Mutations in a nanobody directed at a ribosomal protein acetyltransferase

The target was the [ribosomal protein bS18]-alanine N-acetyltransferase of Neisseriaceae.

Target sequence: MKTNRLAQPNDLADLQRIDTQSNPSAWTAAHFEAACTSPHDTVLVLQQQQHIVAFIVWQTVCDEMELHLIATDTAYRQQGCASALIEHMLHVAHQQNIARIFLEVRQSNHAAQQLYAKHGFVHIATRKNYYSNGENAWIMERLC

Starting nanobody, numbered sequentially along the chain: EVQLVESGGGLVQAGGSLRLSCVASGITVGTSPLAWYRQPPGNERDWVATIYSDRIYYADSVKGRFTVSRDNAKNTLYLQMNSLEPEDTATYYCWDSRRFIWGQGTLVTVSS

Backbone model:
Amino acid sequence: MKTNRLAQPNDLADLQRIDTQSNPSAWTAAHFEAACTSPHDTVLVLQQQQHIVAFIVWQTVCDEMELHLIATDTAYRQQGCASALIEHMLHVAHQQNIARIFLEVRQSNHAAQQLYAKHGFVHIATRKNYYSNGENAWIMERLC
Amino acid sequence: EVQLVESGGGLVQAGGSLRLSCVASGITVGTSPLAWYRQPPGNERDWVATIYSDRIYYADSVKGRFTVSRDNAKNTLYLQMNSLEPEDTATYYCWDSRRFIWGQGTLVTVSS
């Protein structure tokens, strides 16, 4: 059974480990530490049998949210982990009367695009040469 | 079953206009987030426009020339394309992002 909770200081190494498995722009320890201490950021982990298997990071400013990062341990993929985390973020957005949620995703990342579209995000813009390798980003939005 | 059927494509001279239609079945156009994409010959599919709730978003390359509208009574999404340029030559697709469903496409060829 998987449960979610806010990230704690002793989780940082696991967050980095999971993020570096598949993120070309992996966050550093300093990025995760800043997110864990910022009053505007939320770092939520999904845990199974005391192991962190996935996490999500979002920021809230006024009535808008931005999904910054989501990753699932490769050993636990295709088990609904990312969807469960997104559903929790959406629940929090509803409770906080959030008007809209934004994210950026690589144009080549079709799996993430499909995941976000399943959760009601729509493609509203393309930013050219957004990533360091020159790749475009899709900007996706969910109205709440 | 959800279906999207595009029509209205054809050959047009530069500076001309066309209106594309996307007739939907199995969904309600007025309540579904829908988009137009296009695929130029030999290239990847490019985003053109999205209608989402009461908001309409356009790619920079078509802003001011293309207009999205819908007719809820006919369950149809439209793309009015004005001031067409040869670079607008592409197969145009309607897309339902909620259900991840594409139409079959309609070809637009703009001659110089």
């Amino acid at each position: 059974m998987k449960t979610n909770r806010l990230a704690q200081p002793n989780d940082l190494a696991d967050l980095q480990r999971i993020d570096t498995q598949s993120n070309p722009s992996a966050w550093t320890a300093a990025h995760f530490e800043a997110a864990c201490t910022s009053p505007h950021d939320t770092v939520l982990v999904l845990q199974q049998q005391q192991h962190i298997v996935a996490f999500i990071v979002w920021q809230t400013v006024c009535d808008e949210m931005e999904l910054h990062l989501i990753a699932t341990d490769t050993a636990y993929r295709q088990q609904g982990c990312a969807s469960a985390l997104i559903e929790h973020m959406l629940h929090v957005a509803h409770q906080q009367n959030i008007a809209r949620i934004f994210l950026e995703v690589r144009q080549s990342n079709h799996a993430a695009q499909q995941l976000y579209a399943k959760h009601g995000f729509v493609h509203i813009a393309t930013r050219k040469n957004y990533y360091s390798n020159g790749e475009n980003a899709w900007i996706m939005e969910r109205l709440c | 079953e959800v279906q999207l059927v595009e029509s209205g494509g054809g050959l047009v001279q530069a500076g001309g206009s066309l209106r594309l239609s996307c007739v939907a079945s199995g969904i309600t156009v007025g309540t579904s987030p829908l988009a137009w994409y296009r695929q130029p010959p030999g290239n990847e599919r490019d985003w053109v426009a999205t209608i989402y709730s009461d908001r309409i978003y356009y790619a920079d390359s078509v802003k001011g020339r293309f207009t999205v509208s819908r007719d809820n009574a006919k369950n149809t999404l439209y793309l009015q394309m004005n001031s067409l340029e040869p670079e607008d030559t592409a197969t145009y697709y309607c897309w339902d992002s909620r259900r991840f469903i594409w139409g079959q496409g309609t070809l637009v060829t703009v001659s110089s």

All structures and outcomes described here were computed from models of the binding interface, and none was measured.

1. With alanine in place of Thr50 and tyrosine in place of Ser97, predicted binding fell steeply from that of the starting nanobody, the initial reference. Thr50, in CDR2, had hydrogen-bonded to the backbone of target His123, while Ser97, in CDR3, only grazed target Ala117 and Val122. The mutant could not be placed reliably on the target. Alanine lacks threonine's hydroxyl and tyrosine is much larger than serine, so either mutation could have been responsible.

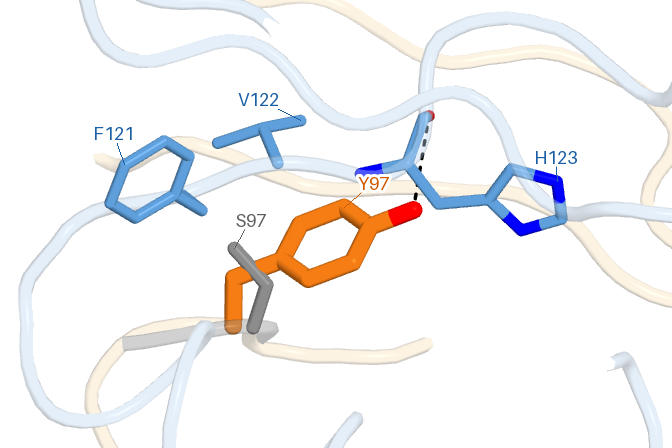
Tyrosine in place of Ser97 near target Phe121, Val122 and His123, with the old side chain gray, the new one orange and the target's residues blue. Each close-up shows one of several predicted models, with close polar atoms joined by dashes; the text follows the consensus of the predictions, so the two can differ.

2. In the mutant with isoleucine in place of Pro33 and tyrosine in place of Phe100, modelled recognition of the target was far poorer. Pro33, in CDR1, had rested on target Val122, and Phe100, in CDR3, on Gln114 and Ala117 of a target helix. No dependable complex emerged to distinguish the loss of proline's rigidity from the addition of a hydroxyl to the aromatic ring.

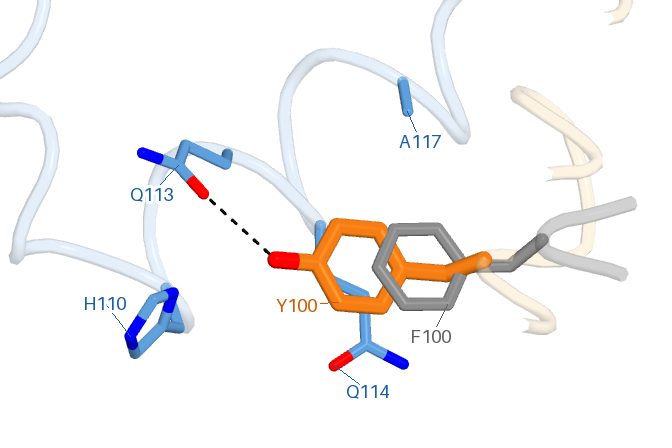
Tyrosine in place of Phe100, with target His110, Gln113, Gln114 and Ala117.

3. The mutant carrying serine in place of Thr50 and isoleucine in place of Tyr52 was dropped, being predicted to bind much worse. Tyr52, in CDR2, had lain against target Val122, Arg142 and Leu143 and hydrogen-bonded to the backbone of Leu143. Isoleucine has no side-chain group for such a bond, and serine keeps threonine's hydroxyl but lacks its methyl. The binding position became uncertain, and the two effects could not be separated.

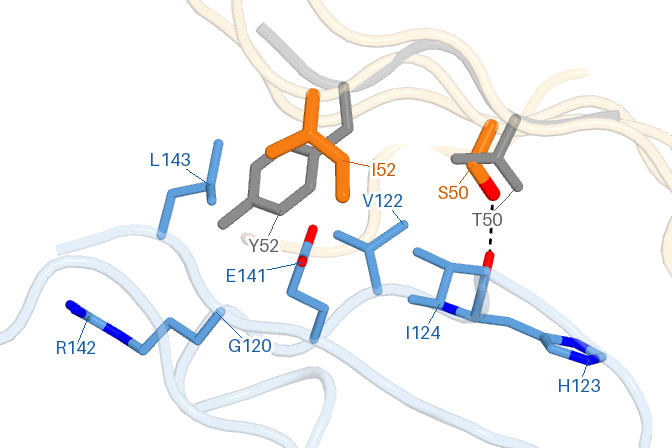
Isoleucine in place of Tyr52 and serine in place of Thr50, with target Val122, His123 and Glu141 to Leu143.

4. With arginine in place of Tyr52 and methionine in place of Phe100, computed binding was impaired. Arg52 still packed against target Val122 and Leu143, and it formed a salt bridge with Glu141 and a hydrogen bond to that residue's backbone. However, the nanobody's Arg55 lost its own salt bridge to Glu141 and its contact with Leu143, suggesting that the two arginines competed for one site. Met100 kept target Gln114 but lost Ala117, another possible cost.

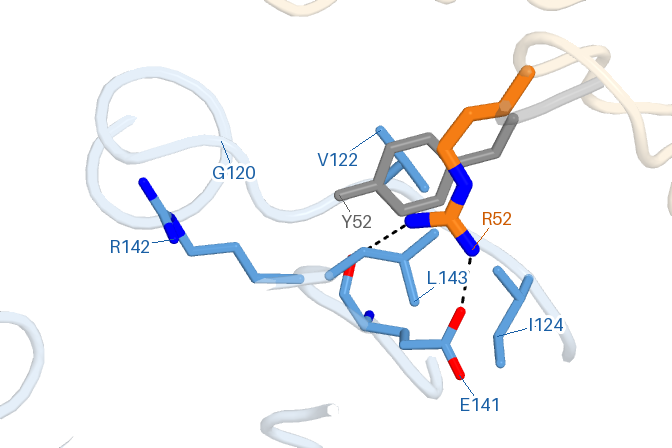
Arginine in place of Tyr52, with target Val122, Ile124, Glu141 and Leu143.

5. After the introduction of alanine in place of Tyr57 and tyrosine in place of Phe100, the expected affinity was far lower, with no well-defined complex. Tyr57, in CDR2, had covered target Ile124 and hydrogen-bonded to Glu141, roles that alanine is too small and too nonpolar to fill. Tyrosine at position 100 had now appeared in two poor mutants, though never alone.

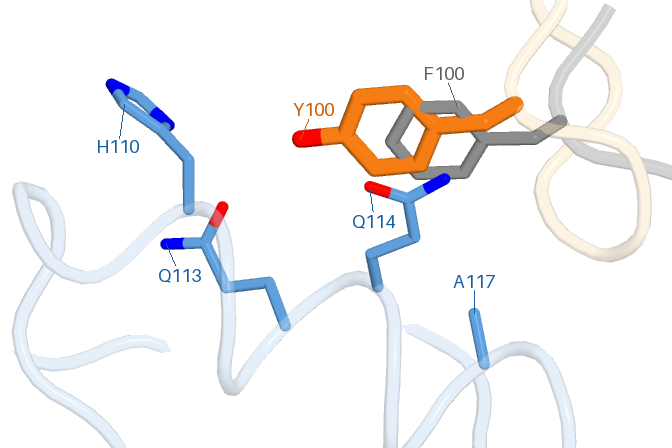
Tyrosine in place of Phe100, beside target His110, Gln113, Gln114 and Ala117.

6. Leucine in place of Tyr52, together with glutamate in place of Arg98, moved predicted binding downward. Leu52 preserved the packing on target Val122 and Leu143, and the nanobody's Thr50 gained contact with Val122, but the Arg142 contact and the hydrogen bond to Leu143 disappeared. Neither residue at position 98, in CDR3, touched the target consistently. The contacts thus pointed to position 52, although the charge reversal might also have mattered.

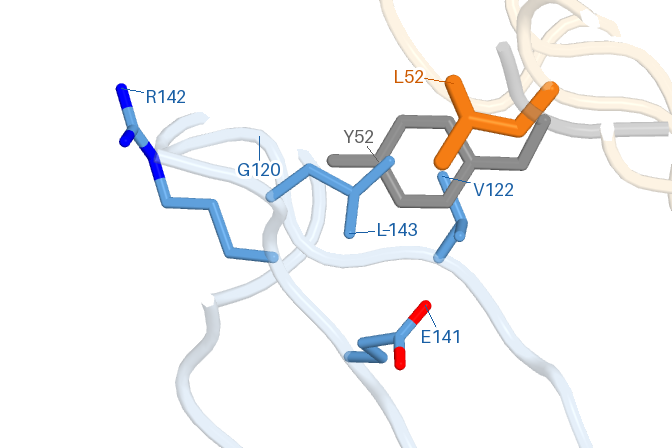
Leucine in place of Tyr52, with target Val122, Glu141, Arg142 and Leu143.

7. With asparagine in place of Thr50 as the only mutation, modelled recognition was far poorer and the nanobody had no settled position on the target. Asparagine can form hydrogen bonds, but it is longer than threonine and branches farther from the main chain. The site beside the backbone of target His123 therefore seemed to require a particular shape as well as polarity.

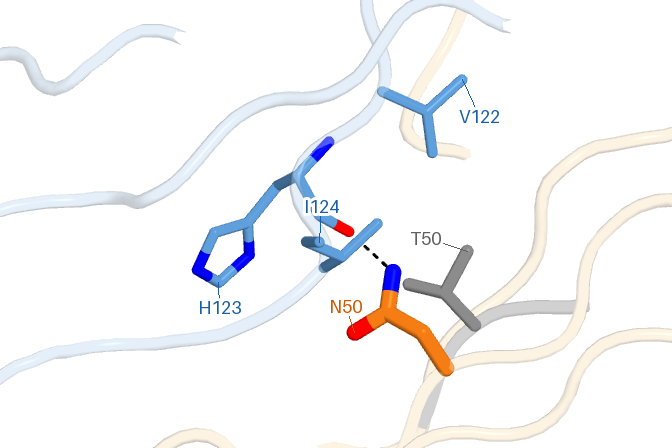
Asparagine in place of Thr50, with target Val122, His123 and Ile124.

8. The mutant with glutamate in place of Tyr57 and methionine in place of Arg98 was set aside, as its computed binding was much worse. No reliable arrangement was found. Glutamate would remove the ring that covered target Ile124 and bring a negative charge toward target Glu141. This was the likelier cause, since Arg98 had no lasting contact to lose.

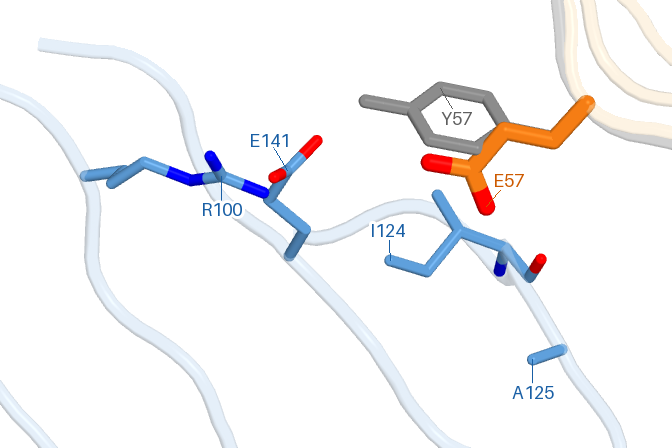
Glutamate in place of Tyr57, overlaid on the reference pose, with target Arg100, Ile124, Ala125 and Glu141.

9. With alanine in place of Thr50 and serine in place of Phe100, predicted binding was severely impaired, and the complex was again ill-defined. Both mutations shortened side chains at the interface, one beside target His123 and the other against target Gln114 and Ala117. Every replacement of Thr50 so far had given this result, so the first mutation may have been sufficient.

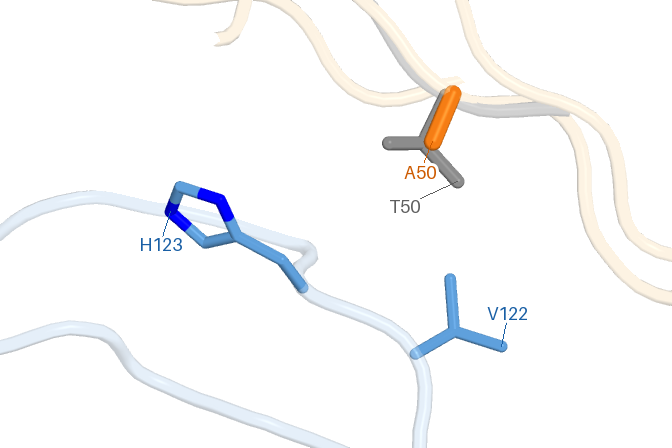
Alanine in place of Thr50, with target Val122 and His123.

10. With serine in place of Thr31 and threonine in place of Ile56, the expected affinity was much lower and no convincing complex formed. Neither original residue, in CDR1 and CDR2 respectively, had been in sustained contact with the target. The contacts did not explain the loss, though an effect on loop shape was possible.

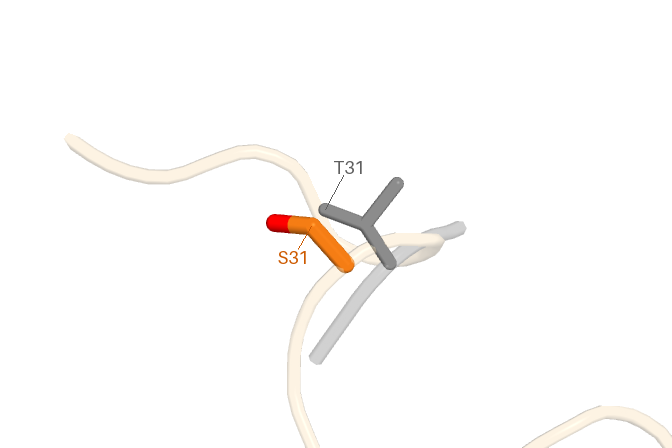
Serine in place of Thr31, with no target residue near enough to be drawn.

11. Proline in place of Arg98 moved predicted binding upward. Arginine had made no persistent contact, and proline only brushed Ala117 and Lys118 on the target helix, which scarcely accounted for the gain. Proline restricts the backbone and may have held CDR3 in a favorable shape. Loss of the positive charge could also have helped, but the earlier glutamate and methionine mutants, each with a second mutation, offered no support for this. The mutant became the reference.

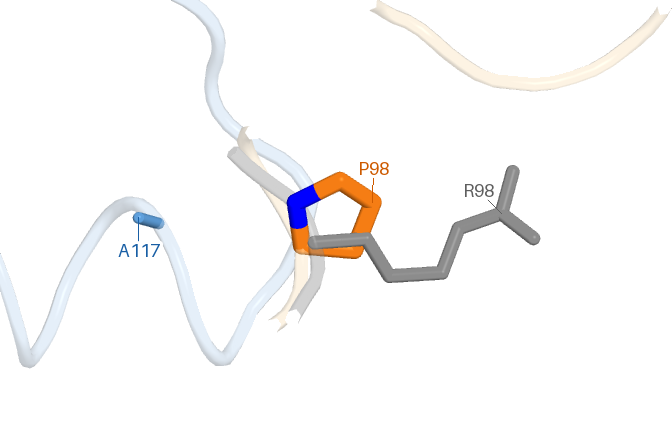
Proline in place of Arg98, with target Ala117.

12. In the mutant with phenylalanine in place of Ser97 and threonine in place of Phe100, modelled recognition was better. Serine had only skimmed target Ala117, Phe121 and Val122, whereas Phe97 packed against Ala117, Val122 and His123, spanning the helix and the adjoining strand. Thr100 kept target Gln114 and exchanged Ala117 for Lys118, and Thr50 gained contact with target Val122. A ring at position 97 and a small residue at 100 may have made room for each other, since the earlier Tyr97 mutant had retained Phe100, though it also lacked Thr50. Both mutations joined Pro98 in the reference.

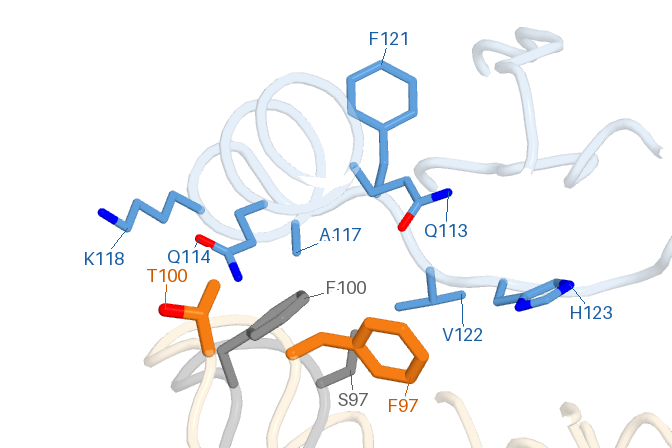
Phenylalanine in place of Ser97 and threonine in place of Phe100, with target Gln114, Ala117, Lys118, Val122 and His123.

13. The mutant with tryptophan in place of Tyr52 and aspartate in place of Arg55 was predicted to bind far worse and was discarded. In the reference, Tyr52 hydrogen-bonded to the backbone at target Gly120 and Leu143, and Arg55 paired with target Glu141. The mutant's placement was unresolved. Tryptophan may have been too bulky, and aspartate would have turned the attraction to Glu141 into repulsion.

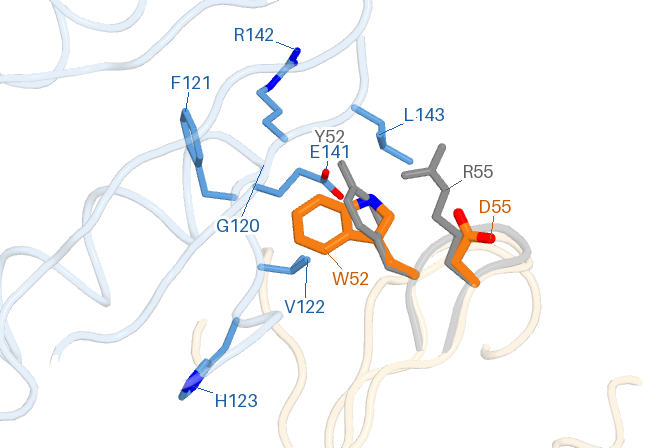
Tryptophan in place of Tyr52 and aspartate in place of Arg55, overlaid on the reference pose, with target Gly120, Val122, Glu141 and Leu143.

14. With isoleucine in place of Tyr52 and serine in place of Phe97, computed binding was greatly impaired. Ile52 retained only target Val122, losing Leu143 and the hydrogen bonding to the target backbone. Ser97 hydrogen-bonded to the backbone of target Phe121 but gave up the packing on Ala117, Val122 and His123. The new bond apparently could not offset the losses at the two sites.

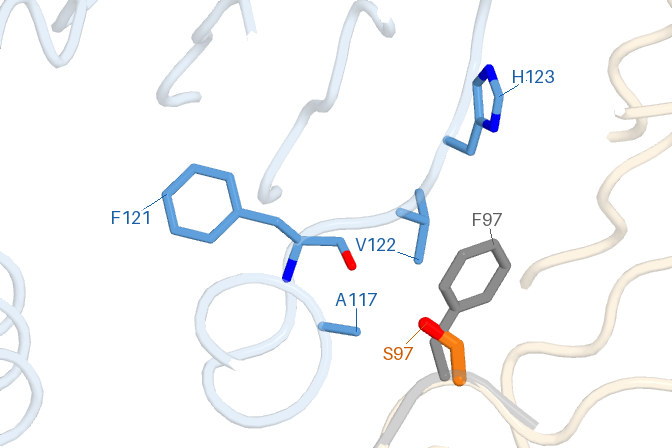
Serine in place of Phe97, with target Ala117, Phe121, Val122 and His123.

15. With isoleucine in place of Phe97 and leucine in place of Thr100, the expected affinity was far lower. Ile97 reached target Ala117 and Val122 but not His123, and Leu100 lay on Ala117 instead of Gln114 and Lys118. The nanobody's Arg55 also lost contact with target Leu143. Both new side chains were hydrophobic, so the decline suggested that shape and reach mattered more here than hydrophobicity alone.

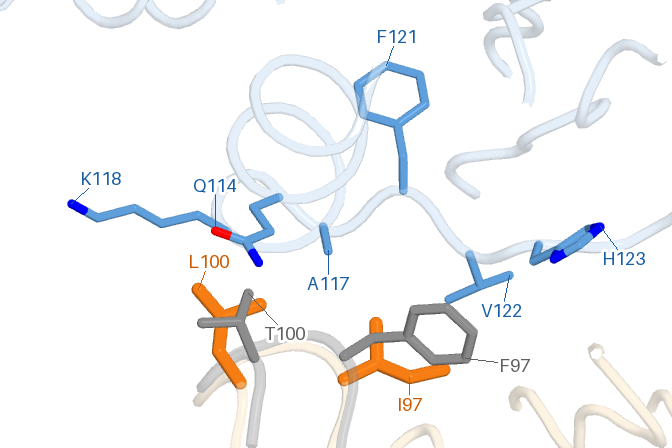
Isoleucine in place of Phe97 and leucine in place of Thr100, with target Gln114, Ala117, Lys118, Val122 and His123.

16. Alanine in place of Arg55, combined with lysine in place of Thr100, sent predicted binding sharply downward. Ala55 gave up the salt bridge with target Glu141 and the packing on Leu143, leaving the glutamate without a charged partner. Lys100 touched target Gln114 and Ala117 but no longer Lys118, whose like charge may have repelled it. Phe97 lost its contact with target Ala117, perhaps displaced by the long lysine.

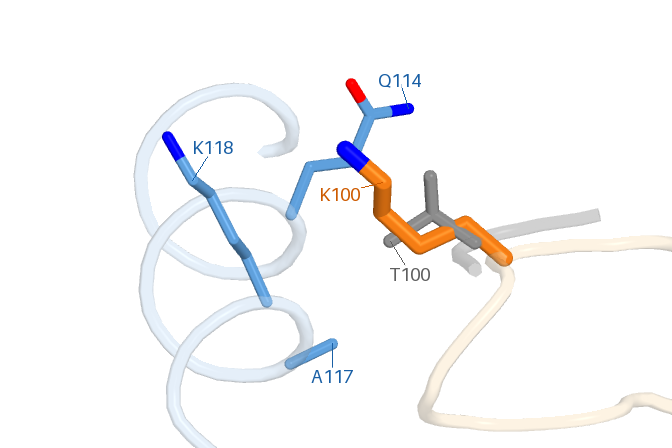
Lysine in place of Thr100, with target Gln114, Ala117 and Lys118.

17. When asparagine in place of Thr50 was tested in the current reference, modelled recognition was again far poorer, with no trustworthy complex. Here Thr50 had packed on target Val122 as well as bonding to the backbone of His123. The remodelled CDR3 did not compensate for its loss, strengthening the inference that threonine's compact shape suited this site.

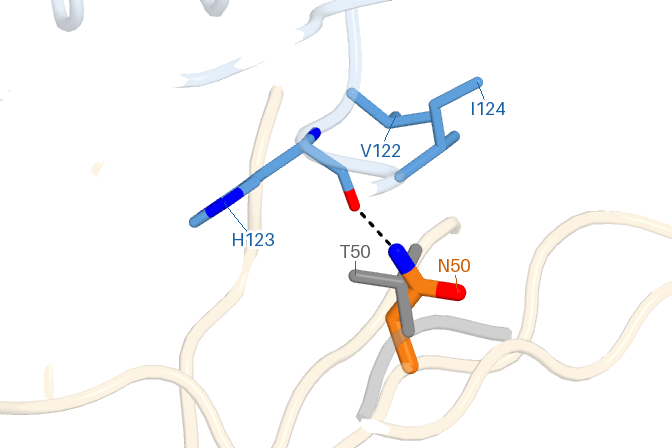
Asparagine in place of Thr50, beside target Val122, His123 and Ile124.

18. The mutant with arginine in place of Tyr52 and isoleucine in place of Arg55 was predicted to bind better and became the reference. Arg52 kept the packing on target Val122 and Leu143 and replaced tyrosine's hydrogen bonding with a salt bridge to Glu141 and a hydrogen bond to its backbone. Ile55 made no regular contact, and Tyr57 lost its bond to Glu141. Removing Arg55 also took a positive charge away from target Arg100. Comparison with mutant 4 suggested that Glu141 was best served by a single arginine, although the two mutants also differed in CDR3.

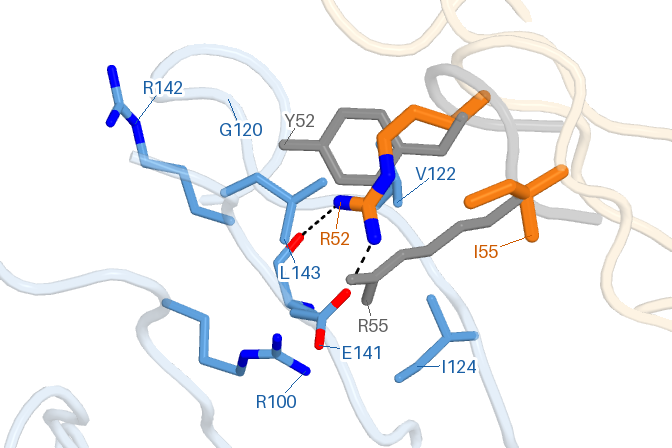
Arginine in place of Tyr52 and isoleucine in place of Arg55, with target Arg100, Val122, Glu141 and Leu143.

Mutant 18 was the best design overall, with a confidently modelled interface and much better predicted binding than the starting nanobody. It carried Arg52, Ile55, Phe97, Pro98 and Thr100.

Final sequence: EVQLVESGGGLVQAGGSLRLSCVASGITVGTSPLAWYRQPPGNERDWVATIRSDIIYYADSVKGRFTVSRDNAKNTLYLQMNSLEPEDTATYYCWDFPRTIWGQGTLVTVSS

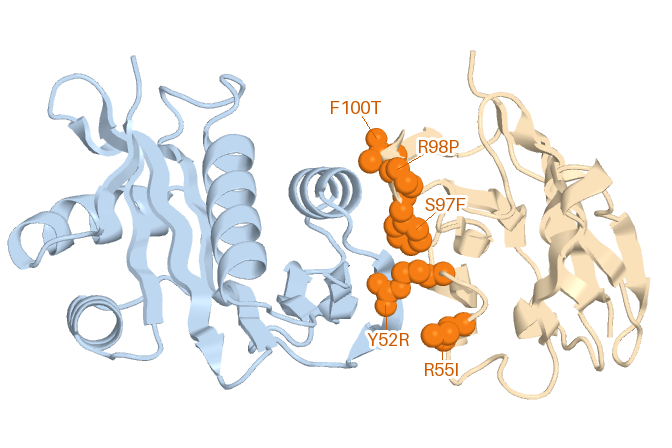
The final complex, with the target pale blue, the nanobody pale orange and the side chains that differ from the start as orange spheres.

The predictions favored a binder that covered the target strand from Val122 to Ala125 and reached both the Glu141 strand and the helix bearing Ala117. At the center they favored threonine at nanobody position 50, bonded to the backbone of target His123, and the ring of Tyr57 over target Ile124. Pro33 packed on target Val122, while framework residues Tyr37 and Trp47, which were never varied, met target His123 and Trp138, and His123 to Ala125, respectively.

At position 52 the models favored a side chain able both to pack and to hydrogen-bond, either tyrosine with Arg55 nearby or, better, arginine with isoleucine at 55. In CDR3 they favored phenylalanine at 97 against target Ala117, Val122 and His123, a rigid proline at 98, and a small threonine at 100 against target Gln114 and Lys118.

The predictions argued most directly against replacing Thr50. More tentatively, because the mutations came in pairs, they disfavored aliphatic residues or tryptophan at 52, loss of the rings at 57 or 97, and leucine or lysine at 100 beside Phe97. Near target Glu141 they favored one positive partner, and disfavored an added acidic residue, an unpaired glutamate or two competing arginines.